Tuning a nanobody against a BlaI/MecI/CopY family regulator

The starting design is a 118-residue nanobody that lies across the strands of its target, a BlaI/MecI/CopY family transcriptional regulator, and reaches the helices and loops beside them. Every structure and outcome here comes from a model's prediction, not from an experiment.

Target sequence: MLNQLERKILKIVADSQLLTKPELVKMLNGSAGGSTSTVESAARNLVNKKLLTSISPIGSTCYVITQKGIRLLQDDL

Starting binder: EVQLVESGGRLVRTGGSLRLSCAASGSTSSIQIMGWFRQAPGKEREVVALIEVGSGGTWHADFVKGRFTISRDNAKNTVYLQMNSLKPEDTAVYYCAALLRGKYRLYWGQGTQVTVSS

In silico complex, binder last:
């Protein structure tokens, strides 16, 4: 079961397919717990559930949607 | 504004090799990450490989490790995908993508078809 923030993050990353952590935090500013730490925790949960993959090329953390994440959004809709 | 143009997709036999190219033009100074995605018939688009422009750091998906290599020409905003040991499962439209600093949406090329026959 995903909470509201986790669901919102998953939808954002599914739409973008690839997104940096700083940009994800910026997009969530002023909504459902848009702080860096809250967003990091929610994104980590999505990675642990294999709904996202995290990568860290030199520079910053990026999130990539997985096929499992896409399918979860399709089923939930 | 950034435009991406892929080239190099064609028919090759199983076990063959192919090199894809992607040239970026326009306002390219803001490009942070470039990479390759692919979409096979009946499947969702998936990331294949990424390169960070500034550092040159690369990442490859597990399903292509040891077979595909992303690289970049430092003098041009051009990235390559060297594809070796091709399998029929690699058949897909390959898309070049660029992520610009401060943006949340990728810029996409038109795609180039790769077909691997047995």
């Amino acid at each position: 079961m995903l909470n509201q923030l986790e669901r919102k993050i998953l939808k954002i990353v599914a739409d973008s397919q690839l997104l940096t952590k700083p940009e994800l935090v910026k997009m969530l500013n002023g909504s459902a717990g848009g702080s860096t730490s809250t967003v990091e925790s929610a994104a980590r949960n999505l990675v642990n559930k294999k709904l996202l993959t995290s990568i860290s090329p030199i520079g910053s953390t990026c999130y990539v949607i997985t096929q499992k994440g896409i399918r979860l959004l399709q089923d939930d809709l | 504004e950034v435009q991406l143009v892929e080239s190099g997709g064609r028919l090759v036999r199983t076990g063959g090799s192919l090199r894809l190219s992607c040239a970026a033009s326009g306002s390219t100074s803001s490009i942070q990450i470039m990479g390759w995605f692919r979409q096979a018939p009946g499947k969702e688009r998936e990331v294949v490989a990424l390169i960070e422009v500034g550092s040159g750091g690369t990442w490859h998906a597990d399903f292509v490790k040891g077979r595909f290599t992303i690289s970049r020409d430092n003098a041009k905003n051009t990235v390559y995908l060297q594809m070796n040991s091709l399998k029929p499962e690699d058949t897909a439209v390959y898309y070049c993508a660029a992520l610009l600093r401060g943006k949340y949406r990728l810029y996409w090329g038109q795609g180039t078809q790769v077909t691997v026959s047995s």

Numbering runs sequentially along each chain, not by an antibody scheme. The binder's CDR residues Ile33, Leu50, Leu99 and Leu106 gather around target Leu18, on a strand. CDR2 also covers target Ile55, Pro57 and Ile58, while the framework meets target Gln17, Val64 and the helix bearing Gln67. Each trial is compared with the baseline, the best design so far, and its swaps are kept only if it does better.

What does I33Y, in CDR1, do to binding? Predicted binding is about unchanged. Ile33 rests on target Leu18, whereas the larger tyrosine meets target Ile58 and Cys62 and hydrogen-bonds to the backbone of target Ser60. Binder Glu52 loses its hydrogen bond to the target loop, so gains and losses may cancel.

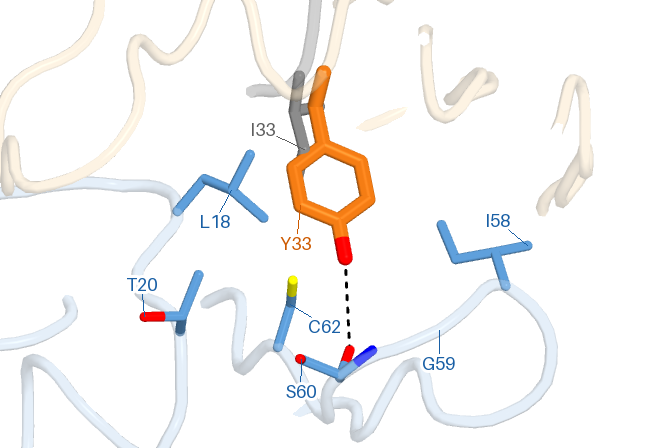
I33Y near target Leu18, Ile58, Ser60 and Cys62, with the old side chain gray, the new one orange and target residues blue. The close-ups each come from a single predicted structure, whose polar contacts are dashed; the text follows the consensus of the predictions, so the two can differ.

Does L106S, in CDR3, cost affinity? No, modelled affinity is preserved. Serine gives up nonpolar contact with target Leu18 but hydrogen-bonds to the backbone of target Ser16, apparently an even trade, although CDR2 also loses contacts with target Ile58.

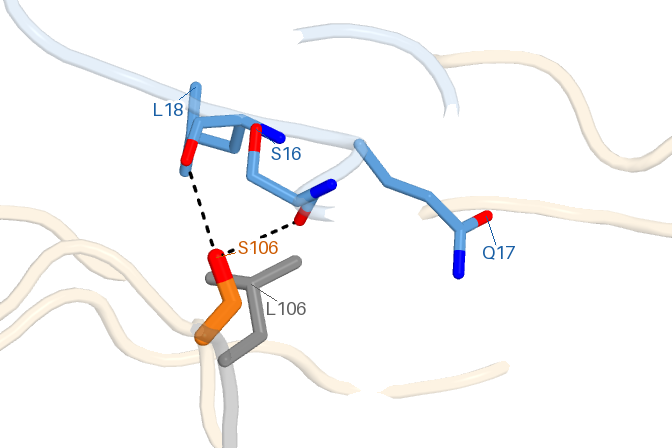
L106S beside target Ser16, Gln17 and Leu18.

Might the CDR3 variant L99K bind more poorly? No, it is expected to bind better, and it becomes the baseline. Like leucine, lysine lies against target Leu18, but it also forms a salt bridge with Glu23 on a target helix. A long hydrocarbon stem with a positive tip seems well suited to a greasy patch bordered by an acid.

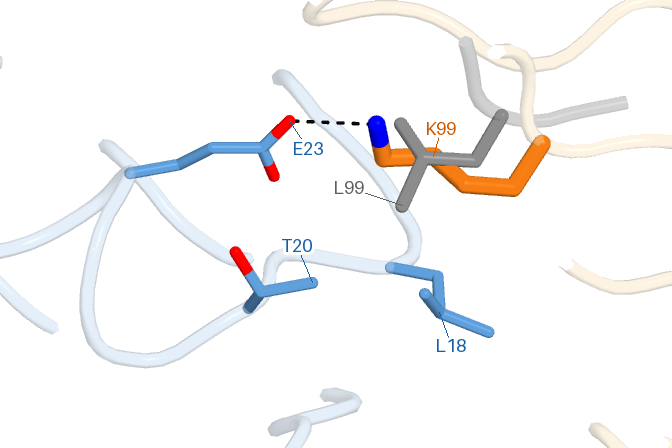
L99K with target Leu18, Thr20 and Glu23.

What consequence does K99L/L106T have? Predicted binding becomes weaker, so Lys99 stays. Threonine exchanges packing on target Gln17 and Leu18 for hydrogen bonds to the backbone of target Ser16 and Leu18, while Leu99 cannot make the salt bridge. Given the previous trial, the missing bridge is the likelier cause, though threonine is not tested alone.

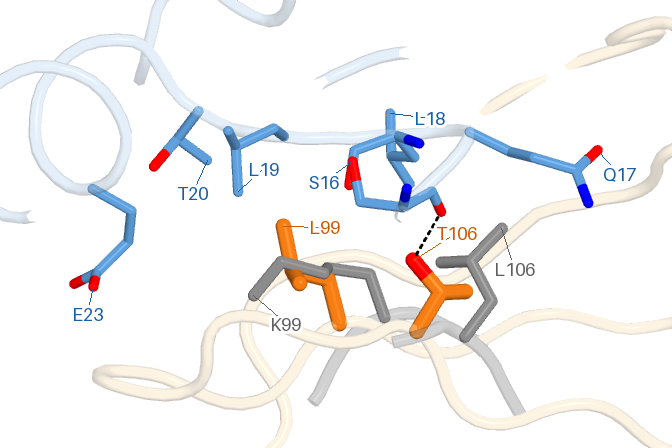
K99L/L106T near target Ser16, Gln17, Leu18 and Glu23.

Does the CDR2 variant E52A lose affinity? No, computed affinity holds. Glutamate leans on target Ile58, and alanine touches neighboring Pro57 instead, suggesting that this pose does not depend on the long acidic side chain.

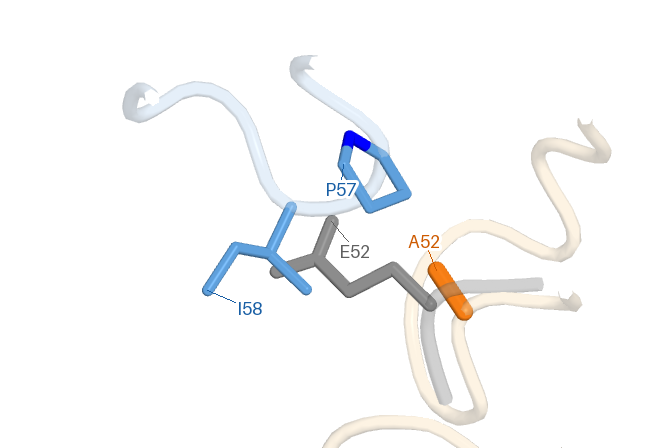
E52A beside target Pro57 and Ile58.

Might L106M be expected to weaken binding? No, predicted binding is similar. Methionine loses leucine's contact with target Gln17 but still covers target Leu18, as another flexible, nonpolar side chain reasonably could.

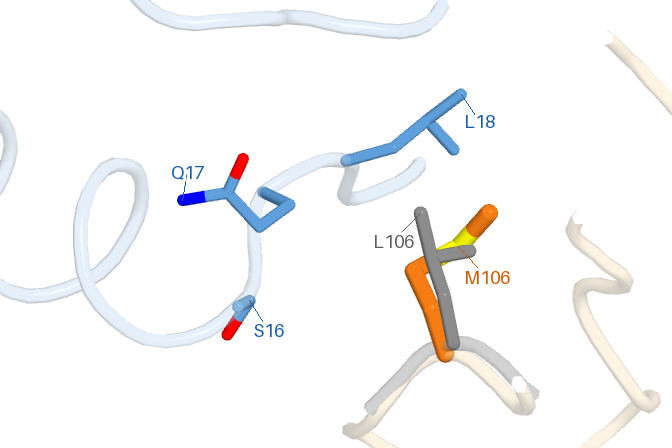
L106M with target Ser16, Gln17 and Leu18.

How does Q32S, in CDR1, affect binding? The prediction hardly moves. Glutamine only grazes target Thr20, and the shorter serine makes no lasting contact, so there is probably little to lose.

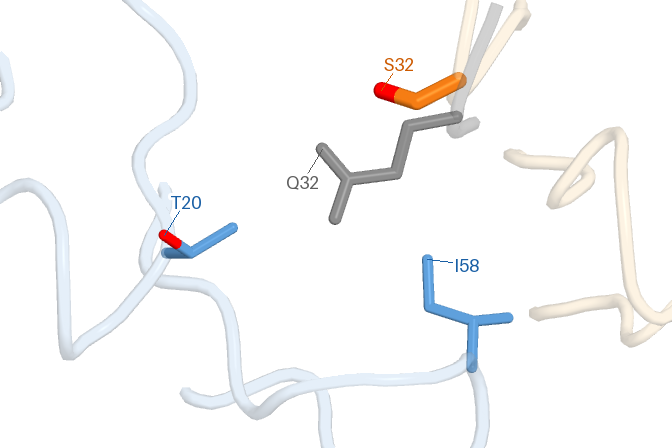
Q32S with target Thr20 and Ile58.

Does the Q32H/R105K variant lose affinity? No, it is predicted to bind about as well, and the baseline still carries only L99K. Histidine skims target Thr20 just as glutamine does. In CDR3, Arg105 brushes target Ser16, and lysine keeps the positive charge while brushing target Asp15 as well.

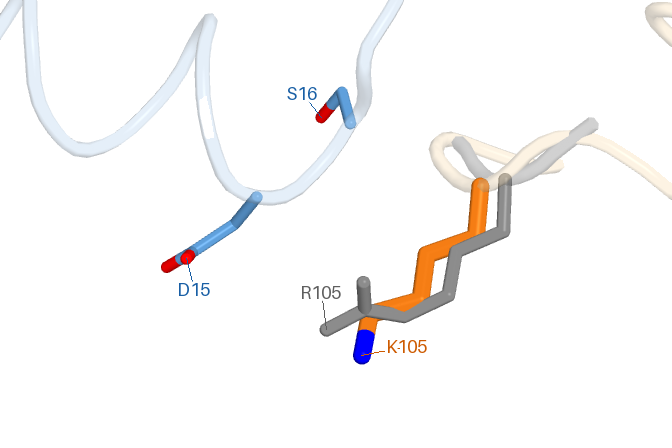
R105K beside target Asp15 and Ser16.

Might I33L/R105P bind more poorly? No, better binding is expected, and both swaps join the baseline. Ile33 touches target Ile58 at this stage, and leucine reaches target Leu18 too. Proline settles against target Ser16 and Gln17, where arginine makes scant contact. Nearby, the backbones of binder Gly102 and Leu106 gain hydrogen bonds to target Glu23 and Gln17, while that of binder Tyr104 loses its bond to target Ser16. Proline may stiffen CDR3 in a useful shape, but neither swap can be credited alone.

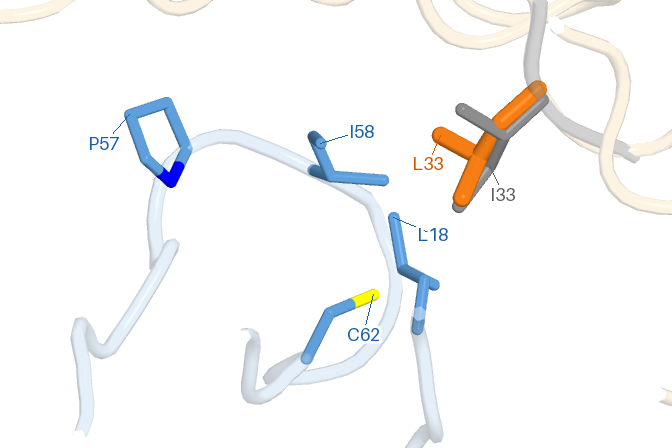
I33L among target Leu18, Pro57, Ile58 and Cys62.

What follows from W59I, in CDR2? Modelled binding becomes much weaker, and the swap is dropped. Tryptophan spans target Thr53, Ile55 and Pro57, whereas isoleucine covers target Ile55, Ser56 and Pro57. Binder Leu33 and Leu50 also let go of target Ile58, and binder Glu52 loses a hydrogen bond to the backbone of target Gly59. In this setting, the smaller side chain seems to loosen the fit along the loop.

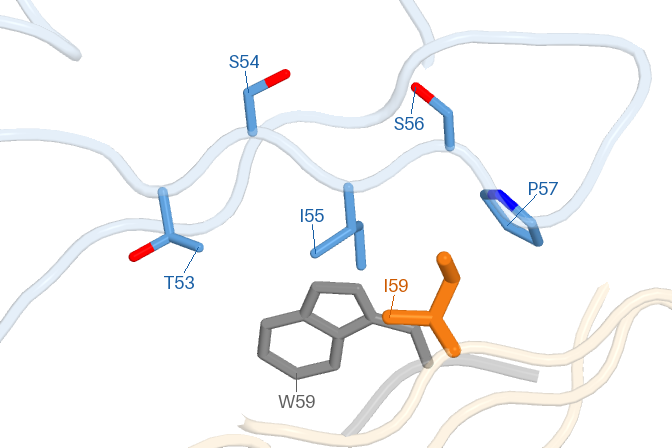
W59I along target Thr53 to Pro57.

Does the Q32Y/E52D/W59I variant lose affinity? No, it gains predicted affinity and becomes the baseline. The binder shifts its pose. Tyr32 lies on target Pro57, replacing glutamine's faint touch on target Thr20. Asp52 also meets that proline, where glutamate reaches target Ile58 and Gly59, and Ile59 keeps only target Ile55 from tryptophan's footprint. Binder Leu33 moves onto the same isoleucine, framework Phe37 meets target Gln17, and framework Glu46 takes over from Glu44 in hydrogen-bonding to target Gln67. A swap that is harmful alone can thus belong to a better design, perhaps because the new pose asks less of it.

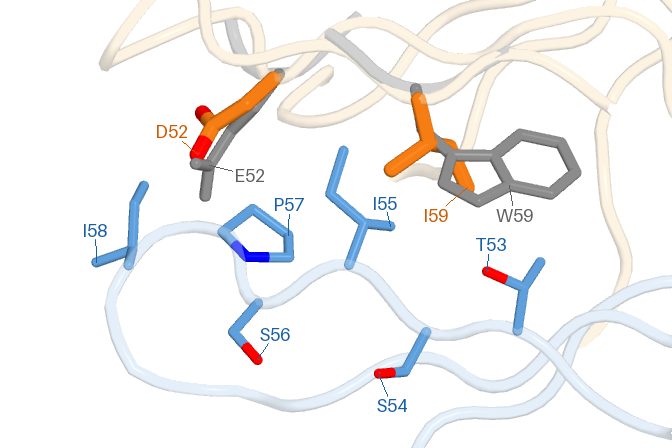
W59I and E52D along target Thr53 to Ile58, with the old binder laid onto the new pose.

Might Y32A bind more poorly? Yes, far poorer binding is expected. Alanine cannot reach target Pro57, and the pose shifts again, undoing the new contacts of binder Leu33, Phe37 and Glu46. Aromatic rings stack well on proline, so Tyr32 probably anchors the baseline's pose, and it stays.

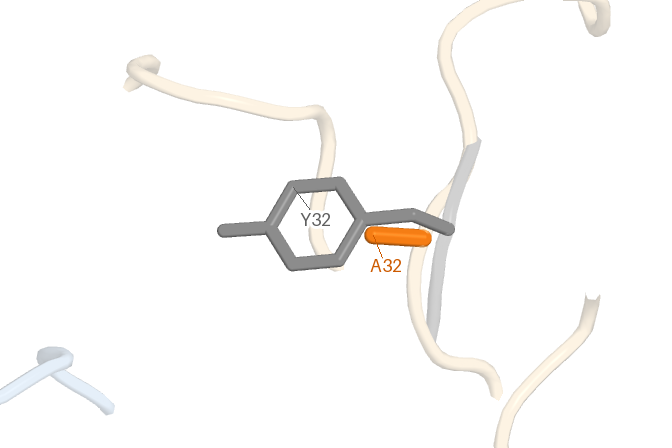
Y32A, with the old binder laid onto the new pose and no target residue close enough to draw.

What consequence does L33D/R101Y/Y104V have? Predicted binding becomes far weaker, and the binder cannot be placed reliably, so its new contacts are unknown. In the baseline, Leu33 sits against target Ile55 and Cys62, and Arg101 in CDR3 grazes target Ile58. Binder Tyr104 hydrogen-bonds to target Ser16 and covers target Leu19, Glu23 and Met27. Putting charged aspartate on a nonpolar patch is a plausible cause, but this trial does not isolate it.

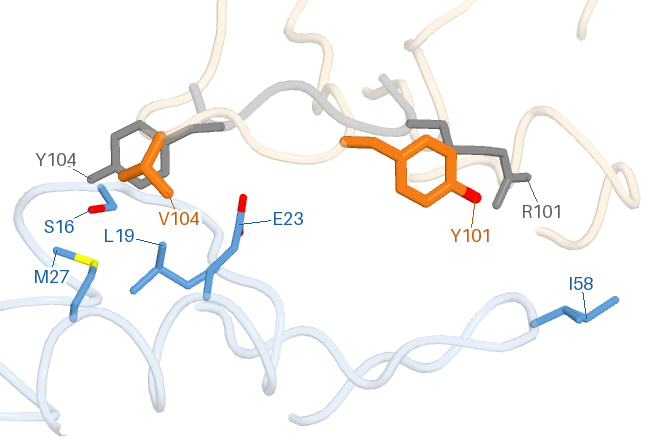
Y104V and R101Y with target Ser16, Leu19, Glu23, Met27 and Ile58.

Does D52T cost affinity? Yes, the computed loss is large, so Asp52 remains. Threonine keeps aspartate's contact with target Pro57 and adds target Ile55, while binder Leu33 gains target Leu18. These contacts do not explain the loss.

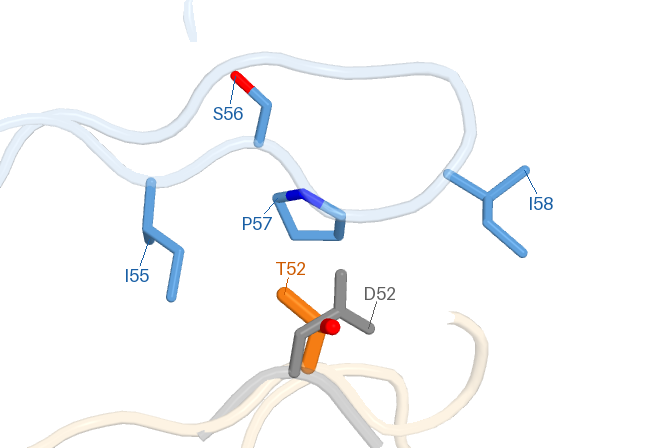
D52T beside target Ile55, Ser56, Pro57 and Ile58.

Might L50W/I59L/K99A bind more poorly? Yes, much poorer binding is expected, with no trustworthy pose to inspect. In the baseline, Leu50 and Ile59 both press on target Ile55, where bulky tryptophan or a differently branched leucine may fit badly. Alanine also cannot form Lys99's salt bridge to target Glu23. Any of these could contribute.

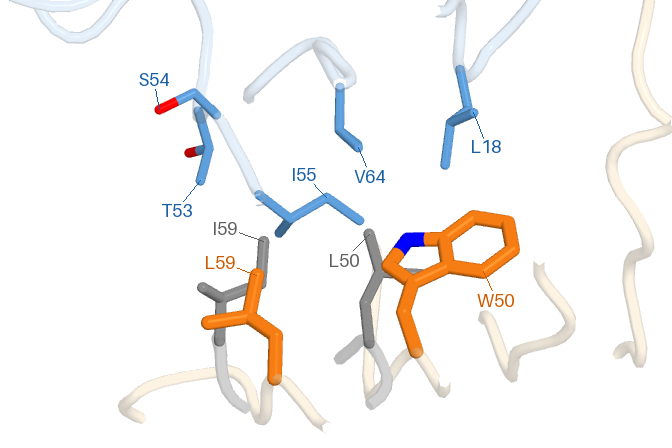
L50W and I59L near target Leu18, Thr53, Ile55 and Val64.

What does Y104V do on its own? Predicted binding becomes stronger, and the swap is kept. Valine retains contact with target Glu23 but gives up tyrosine's hydrogen bond to target Ser16 and its packing on target Leu19 and Met27, so the contacts do not account for the gain. The result does suggest that the loss with L33D/R101Y/Y104V involves one or both of the other swaps.

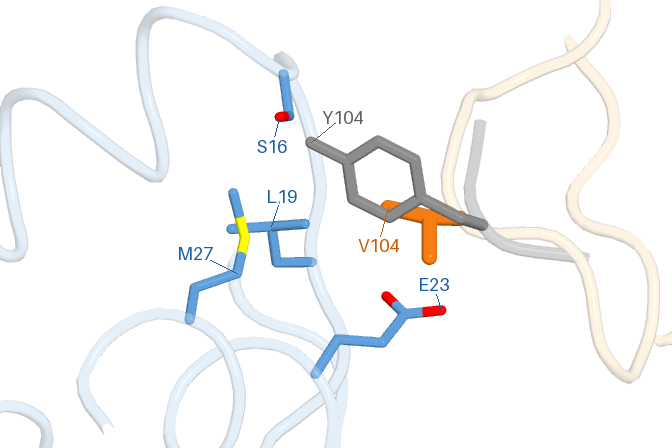
Y104V with target Ser16, Leu19, Glu23 and Met27.

The best design is therefore Q32Y/I33L/E52D/W59I/L99K/Y104V/R105P. It is predicted to bind far better than the start, with moderate confidence in the modelled interface.

Final binder: EVQLVESGGRLVRTGGSLRLSCAASGSTSSIYLMGWFRQAPGKEREVVALIDVGSGGTIHADFVKGRFTISRDNAKNTVYLQMNSLKPEDTAVYYCAAKLRGKVPLYWGQGTQVTVSS

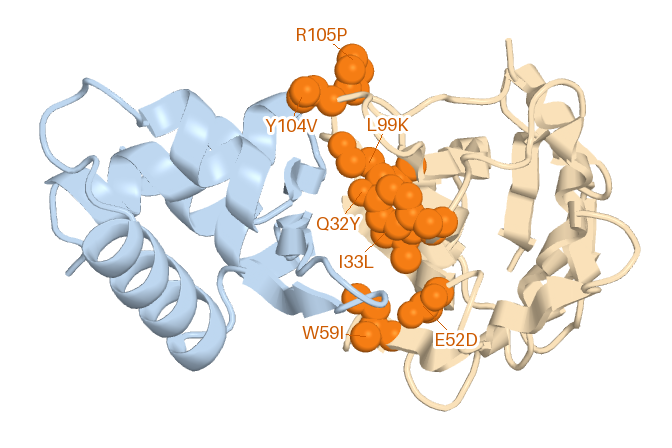
The whole final complex, with the target pale blue, the binder pale orange and the side chains that differ from the start as orange spheres.

Against this target, the predictions favor nonpolar cover for the strands: binder Leu33, Leu50 and Ile59 on target Ile55, with framework Phe37 and Val47 on target Val64. They also favor a tyrosine at binder position 32 lying on target Pro57, and a lysine at 99 that crosses target Leu18 to pair with target Glu23. In the binder, Ile59 is supported only alongside Tyr32 and Asp52, and Leu33 and Pro105 only as a pair. Compact valine is preferred to tyrosine at 104, while 106 tolerates serine or methionine in the earlier pose. The changes to avoid are removing the ring at 32 or the charge at 99, putting threonine at 52 and, less certainly, placing an acid at 33 or extra bulk at 50.